Engineer: The target is a protein-disulfide reductase from Nematoda.

Target sequence: MAEKLKGKTLMKVANGQSSKVNASEHLKNKVVALYFSAHWCPPCRSFTPVLKDFYEEVGDKDFEVIFVSFDRSEADLATYLNEAHGDWCYLPFGDPLIRELSELYNVQGIPALVVINPAGEVVTNNGRAEVMGQMSIPPSEVLKKWKADCGI

Starting minibinder: GPSDEYELRSKDGIVVIYTRDELREFLSRLSEYSEEELEEFLSNYAEEDRQKILRYLREYEREQ

Predicted structure:
Amino acid sequence: MAEKLKGKTLMKVANGQSSKVNASEHLKNKVVALYFSAHWCPPCRSFTPVLKDFYEEVGDKDFEVIFVSFDRSEADLATYLNEAHGDWCYLPFGDPLIRELSELYNVQGIPALVVINPAGEVVTNNGRAEVMGQMSIPPSEVLKKWKADCGI
Amino acid sequence: GPSDEYELRSKDGIVVIYTRDELREFLSRLSEYSEEELEEFLSNYAEEDRQKILRYLREYEREQ
């Protein structure tokens, strides 16, 4: 887990409702995909349902997504979550971690899917392309590869 | 691959990255906008990127 996330609170969606989870406990021993995205971003809106299908196929035992929103209001973030996102984690609007994570992982544009190991090191900066199936690889095989690269 | 990625910069400086197919789908939707809708959409982009979008849109429309 990235140092910036230690001891922090994330929001987790379940059955259309958000609740707080402790990042250290919830992310323990998981591959984590940091998803940088915004509702106003057209390719983000195209990619989010593909990531949702990926997430639903692999489940969240060994894998978690954290939505890091570049939306410009709390209302826009909530609308995007409700319309398109899976039951994964997100940072609430205004959380300083939004900027801190984008800087830490040198996110230069959106949509971006940065996959990190439990120590917070980058496994791949090309998670968007890997989820999109450029190589025609099923989601379970993609996660298997990421886990191998993480040492788990 | 990186060969078909297109970047458009929002008014607040955020880069949005399109694949070729995503850009074409987006331009298809823009081609159906009214002038008012198009101007509202373009207000979200920096001036240089506004001109880039308009150029891409003209090229897309010529291909149809």

Analyst: The structures and binding effects here are a model's predictions, presumably reasonable but not measured.

Engineer: Is predicted binding impaired by I14L+N44F in the binder?

Analyst: Yes, impaired, so the starting design remains the baseline. Leu14, on the binder's second strand, touches target Trp40, Phe70 and Ile110 just as isoleucine does. In a binder loop, Asn44 only grazes target Arg72, whereas Phe44 rests against it and Trp40. These contacts don't explain the decline.

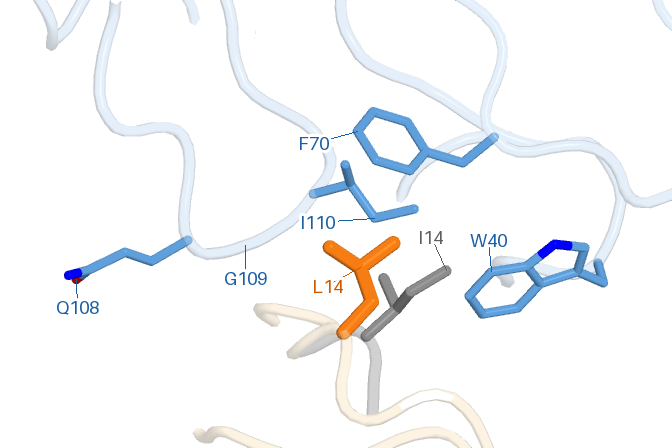
I14L near target Trp40, Phe70 and Ile110, with the old side chain gray, the new one orange and target residues blue. Only one of the repeated predictions is pictured each time, with dashes for its possible hydrogen bonds; the discussion ignores those that don't recur across predictions.

Engineer: Is the S10W+I17E design a predicted upgrade or downgrade?

Analyst: A large downgrade, with no reliable bound structure. In the baseline, Ser10 on the binder's first strand touches target Trp40. Binder Ile17, on the second, lies against target Gly109 and hydrogen-bonds through its backbone to Ile110 and Arg128. Tryptophan may be too bulky, or glutamate costly to shield from water.

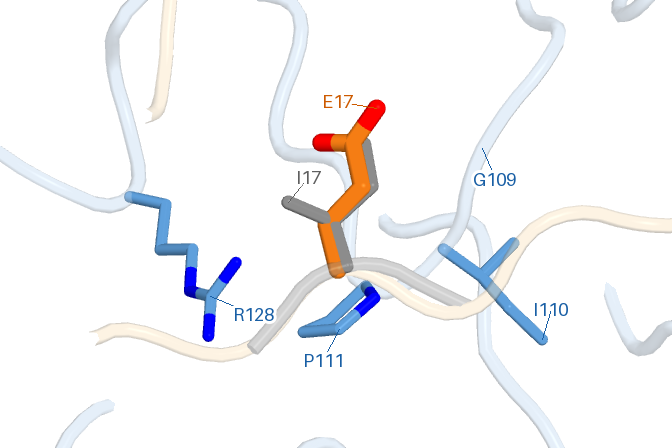
I17E with target Gly109, Ile110, Pro111 and Arg128.

Engineer: Say whether I14S+E22Y hurts or helps modelled binding.

Analyst: It hurts badly, and the model cannot place the binder with confidence. Serine is too small to cover the hydrophobic patch under binder Ile14. Tyrosine lacks the charge that lets Glu22, on the binder's first helix, form a salt bridge with target Arg128. Either substitution could be responsible.

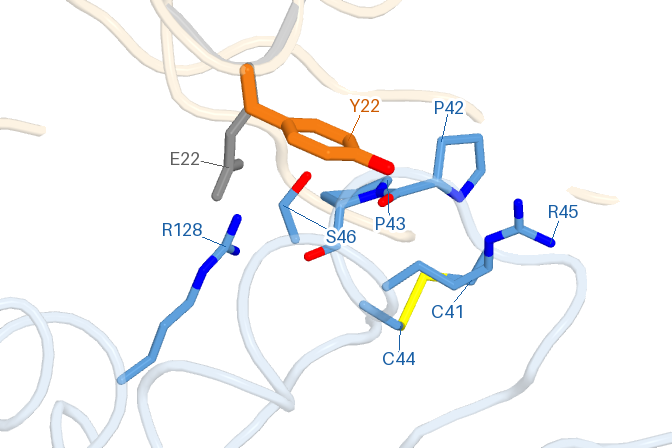
E22Y laid onto the baseline pose, near target Pro43, Ser46 and Arg128.

Engineer: Say we put I14M+I17P into the binder. Gain, loss, or no real change in predicted binding?

Analyst: No real change, so the baseline stays. Binder Met14 leaves target Trp40 but keeps Phe70 and Ile110 and reaches Val107, Gln108 and Gly109. Binder Pro17, lacking an amide hydrogen, loses isoleucine's backbone bonds and only brushes target Pro43 and Ile110. Methionine's reach and a new backbone bond from binder Val15 to target Gln108 may compensate.

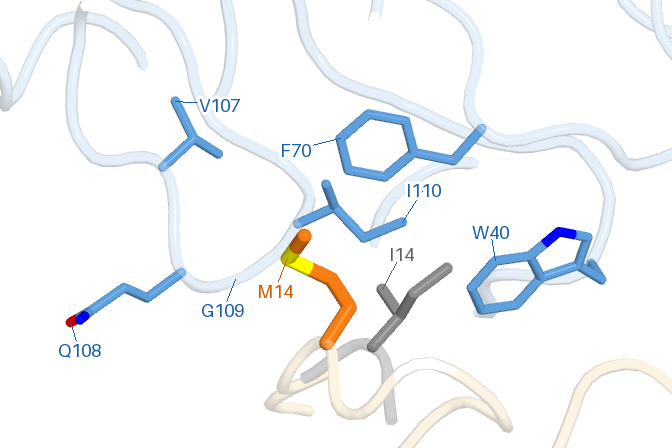
I14M among target Trp40, Phe70 and Val107 through Ile110.

Engineer: Does Y18N+N44D impair binding in the prediction?

Analyst: Yes, severely, leaving no dependable docking. Tyr18, on the binder's second strand, lies against target Pro42 and Pro43. Aromatic rings stack well on prolines, which small, polar asparagine cannot imitate. That is a plausible cause, though the new charge at binder position 44, near target Arg72, isn't tested separately.

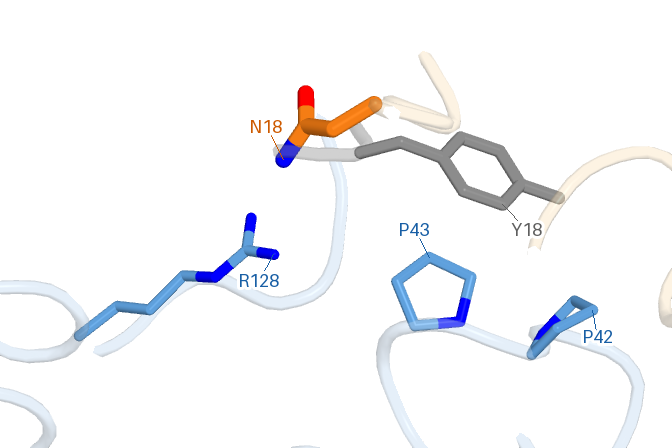
Y18N with target Pro42, Pro43 and Arg128.

Engineer: For predicted binding, is G1S+I17V an upgrade or a downgrade?

Analyst: Neither; a sideways move, and it isn't kept. The binder's first residue has no lasting target contact either way. Binder Val17 retains the contact with target Gly109 and the backbone bonds to Ile110 and Arg128. Valine is beta-branched and suits strands, like isoleucine, so the extra carbon seems dispensable.

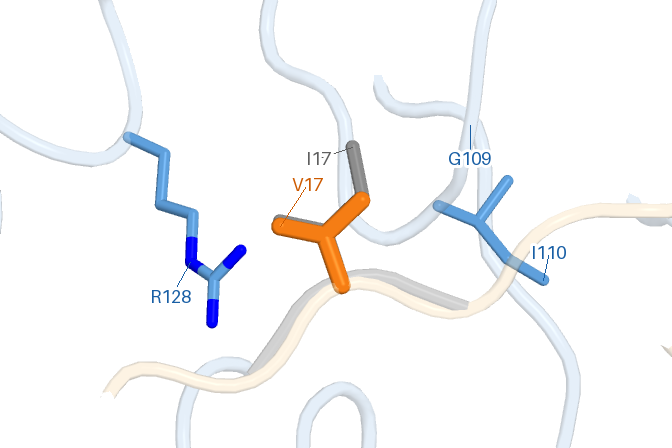
I17V with target Gly109, Ile110 and Arg128.

Engineer: Is S10M+F41H expected to hurt or help binding?

Analyst: To help, and this design becomes the baseline. Binder Met10 touches target Trp40 as serine does, perhaps offering the ring more nonpolar surface. Position 41, on the binder's second helix, makes no steady target contact before or after. Binder Val15 gains a backbone bond to target Gln108, but so does it in the weaker I14L+N44F design. Neither substitution can take sole credit.

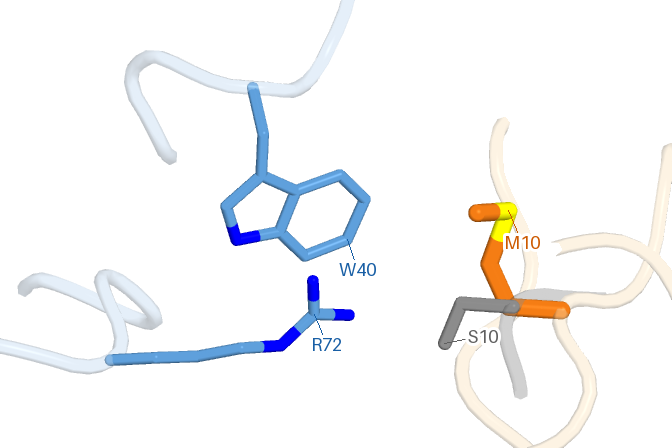
S10M with target Trp40 and Arg72.

Engineer: Suppose we add I17K+Y18R. Gain, loss, or no real change?

Analyst: A large predicted loss, with no trustworthy placement on the target. The binder gives up isoleucine against target Gly109 and its aromatic ring against Pro42 and Pro43. Long, positively charged side chains probably fit these nonpolar contacts poorly, and nearby target Arg128 may repel them.

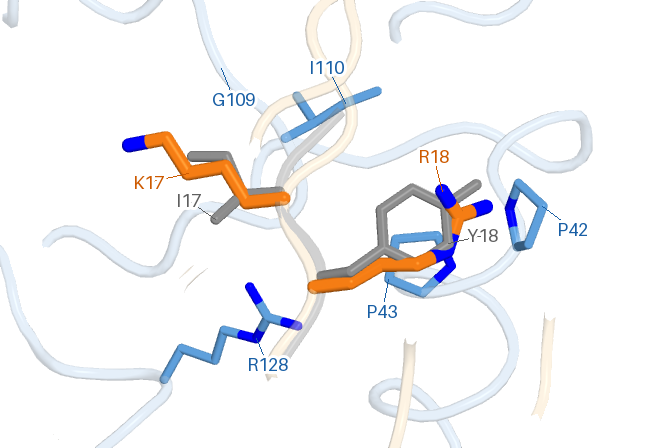
I17K+Y18R laid onto the baseline pose, near target Pro42, Pro43, Gly109, Ile110 and Arg128.

Engineer: Is modelled binding impaired by R29D+N44D?

Analyst: Not at all; it's enhanced, and both substitutions join the baseline. Binder Asn44 has no stable target contact, whereas Asp44 forms a salt bridge with target Arg72. Position 29, on the binder's first helix, stays out of the interface. The bridge is the likeliest reason, although R29D could act indirectly. This also points to Y18N as the trouble in Y18N+N44D.

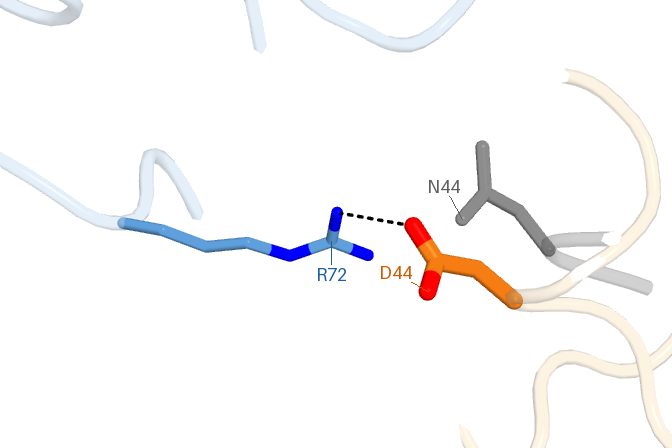
N44D with target Arg72.

Engineer: Is E22Q alone an upgrade or a downgrade?

Analyst: Neither, by prediction, so glutamate stays. Binder Gln22 still touches target Pro43 and Ser46 but loses the salt bridge to Arg128, and binder Ile17 loses its backbone bond to that arginine. Binder Glu5 pairs with Arg128 instead, which may offset the losses.

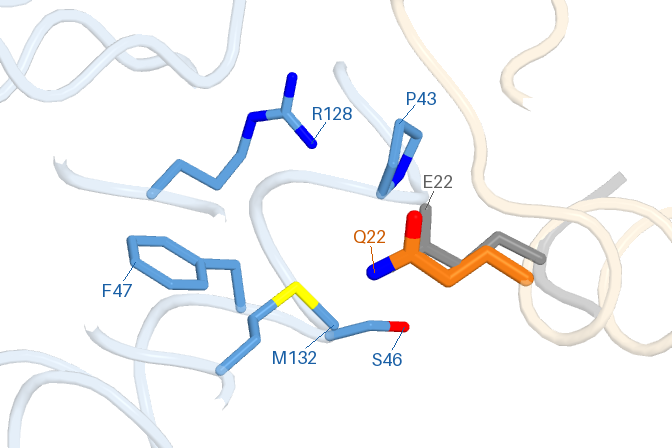
E22Q with target Pro43, Ser46, Phe47, Arg128 and Met132.

Engineer: Tell me whether Y18R by itself hurts or helps.

Analyst: It hurts predicted binding greatly, and no convincing complex emerges. This substitution alone is therefore enough to disrupt the modelled interface. Arginine at binder position 18 presumably cannot replace the ring on target Pro42 and Pro43, and it brings a positive charge near Arg128.

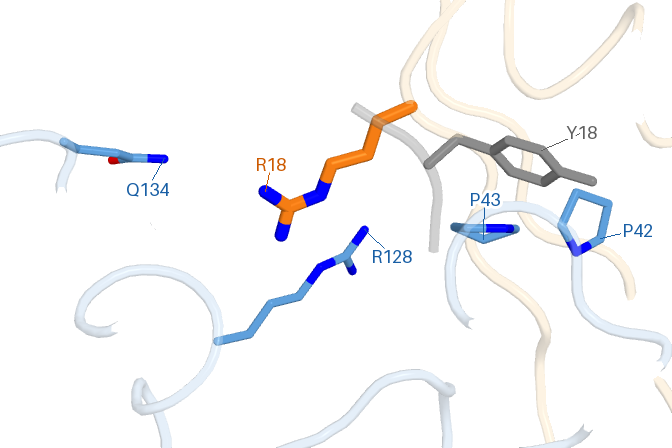
Y18R with target Pro42, Pro43, Arg128 and Gln134.

Engineer: Say we introduce I17N+Y18Q. Does computed binding gain, lose or hold?

Analyst: It loses heavily. Binder Asn17 keeps the backbone bonds to target Ile110 and Arg128 but no longer rests on Gly109. Binder Gln18 touches target Pro43 and lets go of Pro42. Backbone pairing apparently isn't enough when both side chains turn polar and cover less of the target.

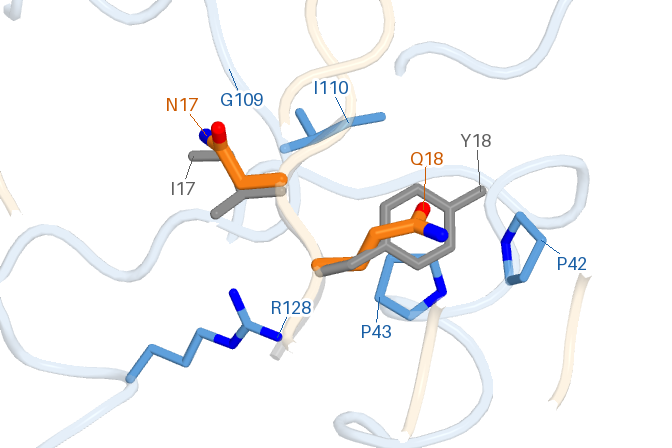
I17N+Y18Q with target Pro42, Pro43, Gly109, Ile110 and Arg128.

Engineer: Does M10S+E22D impair predicted binding?

Analyst: No, it's preserved, and the baseline is unchanged. Binder Ser10 still touches target Trp40. The shorter Asp22 in the binder loses target Ser46 but keeps Pro43 and the Arg128 salt bridge. Methionine thus looks inessential, which further clouds the source of the S10M+F41H gain.

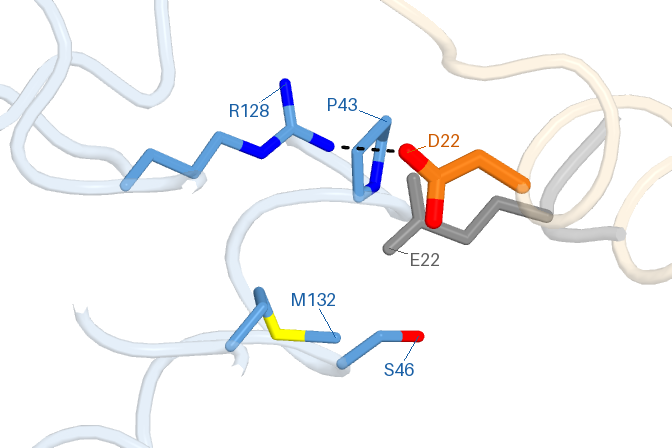
E22D with target Pro43, Ser46, Arg128 and Met132.

Engineer: Upgrade or downgrade for I17P+Y18F?

Analyst: A steep predicted downgrade, with the binder's placement left uncertain. Phenylalanine keeps a ring for target Pro42 and Pro43, whereas proline removes a hydrogen-bond donor from the binder strand that pairs with target Ile110. I suspect proline, although it is tolerated alongside I14M on the starting design.

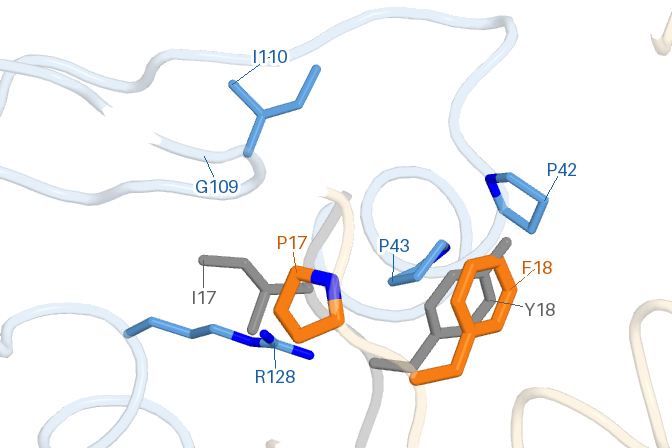
I17P+Y18F with target Pro42, Pro43, Gly109, Ile110 and Arg128.

Engineer: Would T19N+E22Q hurt or help binding?

Analyst: It is predicted to hurt. Thr19, in the loop after the binder's second strand, skims target Arg128 and Met132, while Asn19 skims only Met132. Binder Gln22 again cedes the Arg128 salt bridge to binder Glu5. Since E22Q alone is neutral, T19N is implicated, at least in this pairing, though such light contacts hardly explain why.

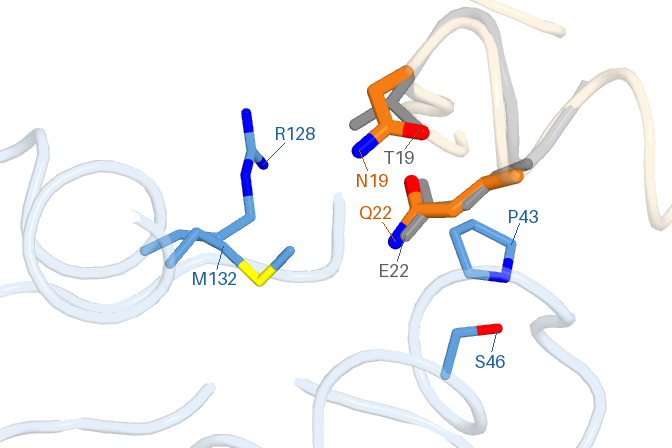
T19N+E22Q with target Pro43, Ser46, Arg128 and Met132.

Engineer: Say we make only Y18F. Gain, loss, or no real change?

Analyst: A predicted gain, and it enters the baseline. Binder Phe18 sits against target Pro42 and Pro43, as tyrosine does. The contacts don't reveal the advantage, but shedding the hydroxyl may suit this nonpolar surface. It also strengthens the case against proline in I17P+Y18F.

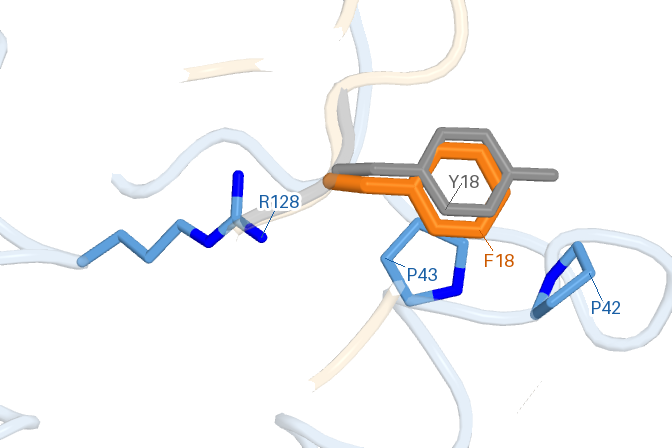
Y18F with target Pro42, Pro43 and Arg128.

Engineer: Is expected binding impaired by E22P+Y45E?

Analyst: Yes, impaired, so neither is kept. Binder Pro22 retains target Pro43 but loses Ser46 and the Arg128 salt bridge. In the binder's loop, Glu45 gives up tyrosine's faint contact with target Pro42, and neighboring Asp44 loses its bridge to target Arg72. Weaker charge pairing may explain it, but the substitutions can't be separated.

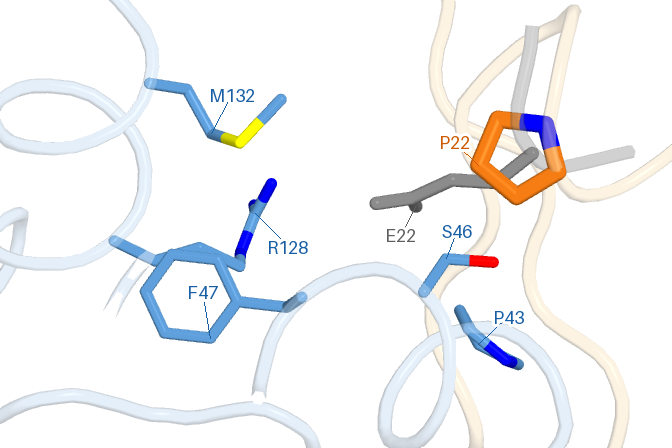
E22P with target Pro43, Ser46, Phe47, Arg128 and Met132.

Engineer: Which design is best overall?

Analyst: The one carrying S10M+Y18F+R29D+F41H+N44D. It is predicted to bind far better than the start, with a confidently modelled interface.

Final sequence: GPSDEYELRMKDGIVVIFTRDELREFLSDLSEYSEEELEEHLSDYAEEDRQKILRYLREYEREQ

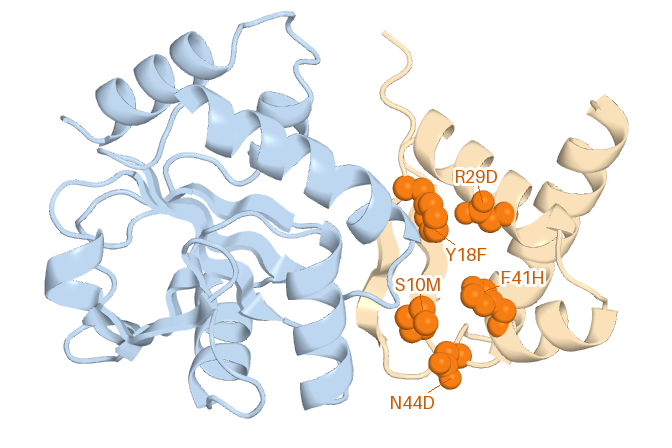
The final complex, with the target pale blue, the binder pale orange and side chains that differ from the start as orange spheres.

Engineer: What does this target want from a binder?

Analyst: The predictions favor a strand whose backbone pairs with target Gln108 and Ile110 through binder residues 15 and 17, flanked by hydrophobic side chains. Binder Ile14 covers target Trp40, Phe70 and Ile110, and Val16 touches Trp40 and Pro43. Position 17 suits isoleucine or valine. Position 18 favors an aromatic ring on target Pro42 and Pro43, phenylalanine over tyrosine, with binder Phe26 also against Pro42.

Around that core, they favor acidic partners for the target's arginines: binder Asp12 and Asp44 for Arg72, and Glu22 for Arg128, though aspartate or glutamine can serve at 22. Binder position 10 accepts serine or methionine against target Trp40.

They argue most clearly against replacing the ring at binder position 18 with a charged or polar side chain. Polar residues at 14 or 17 and proline at 17 or 22 also look risky, though that evidence comes only from paired substitutions.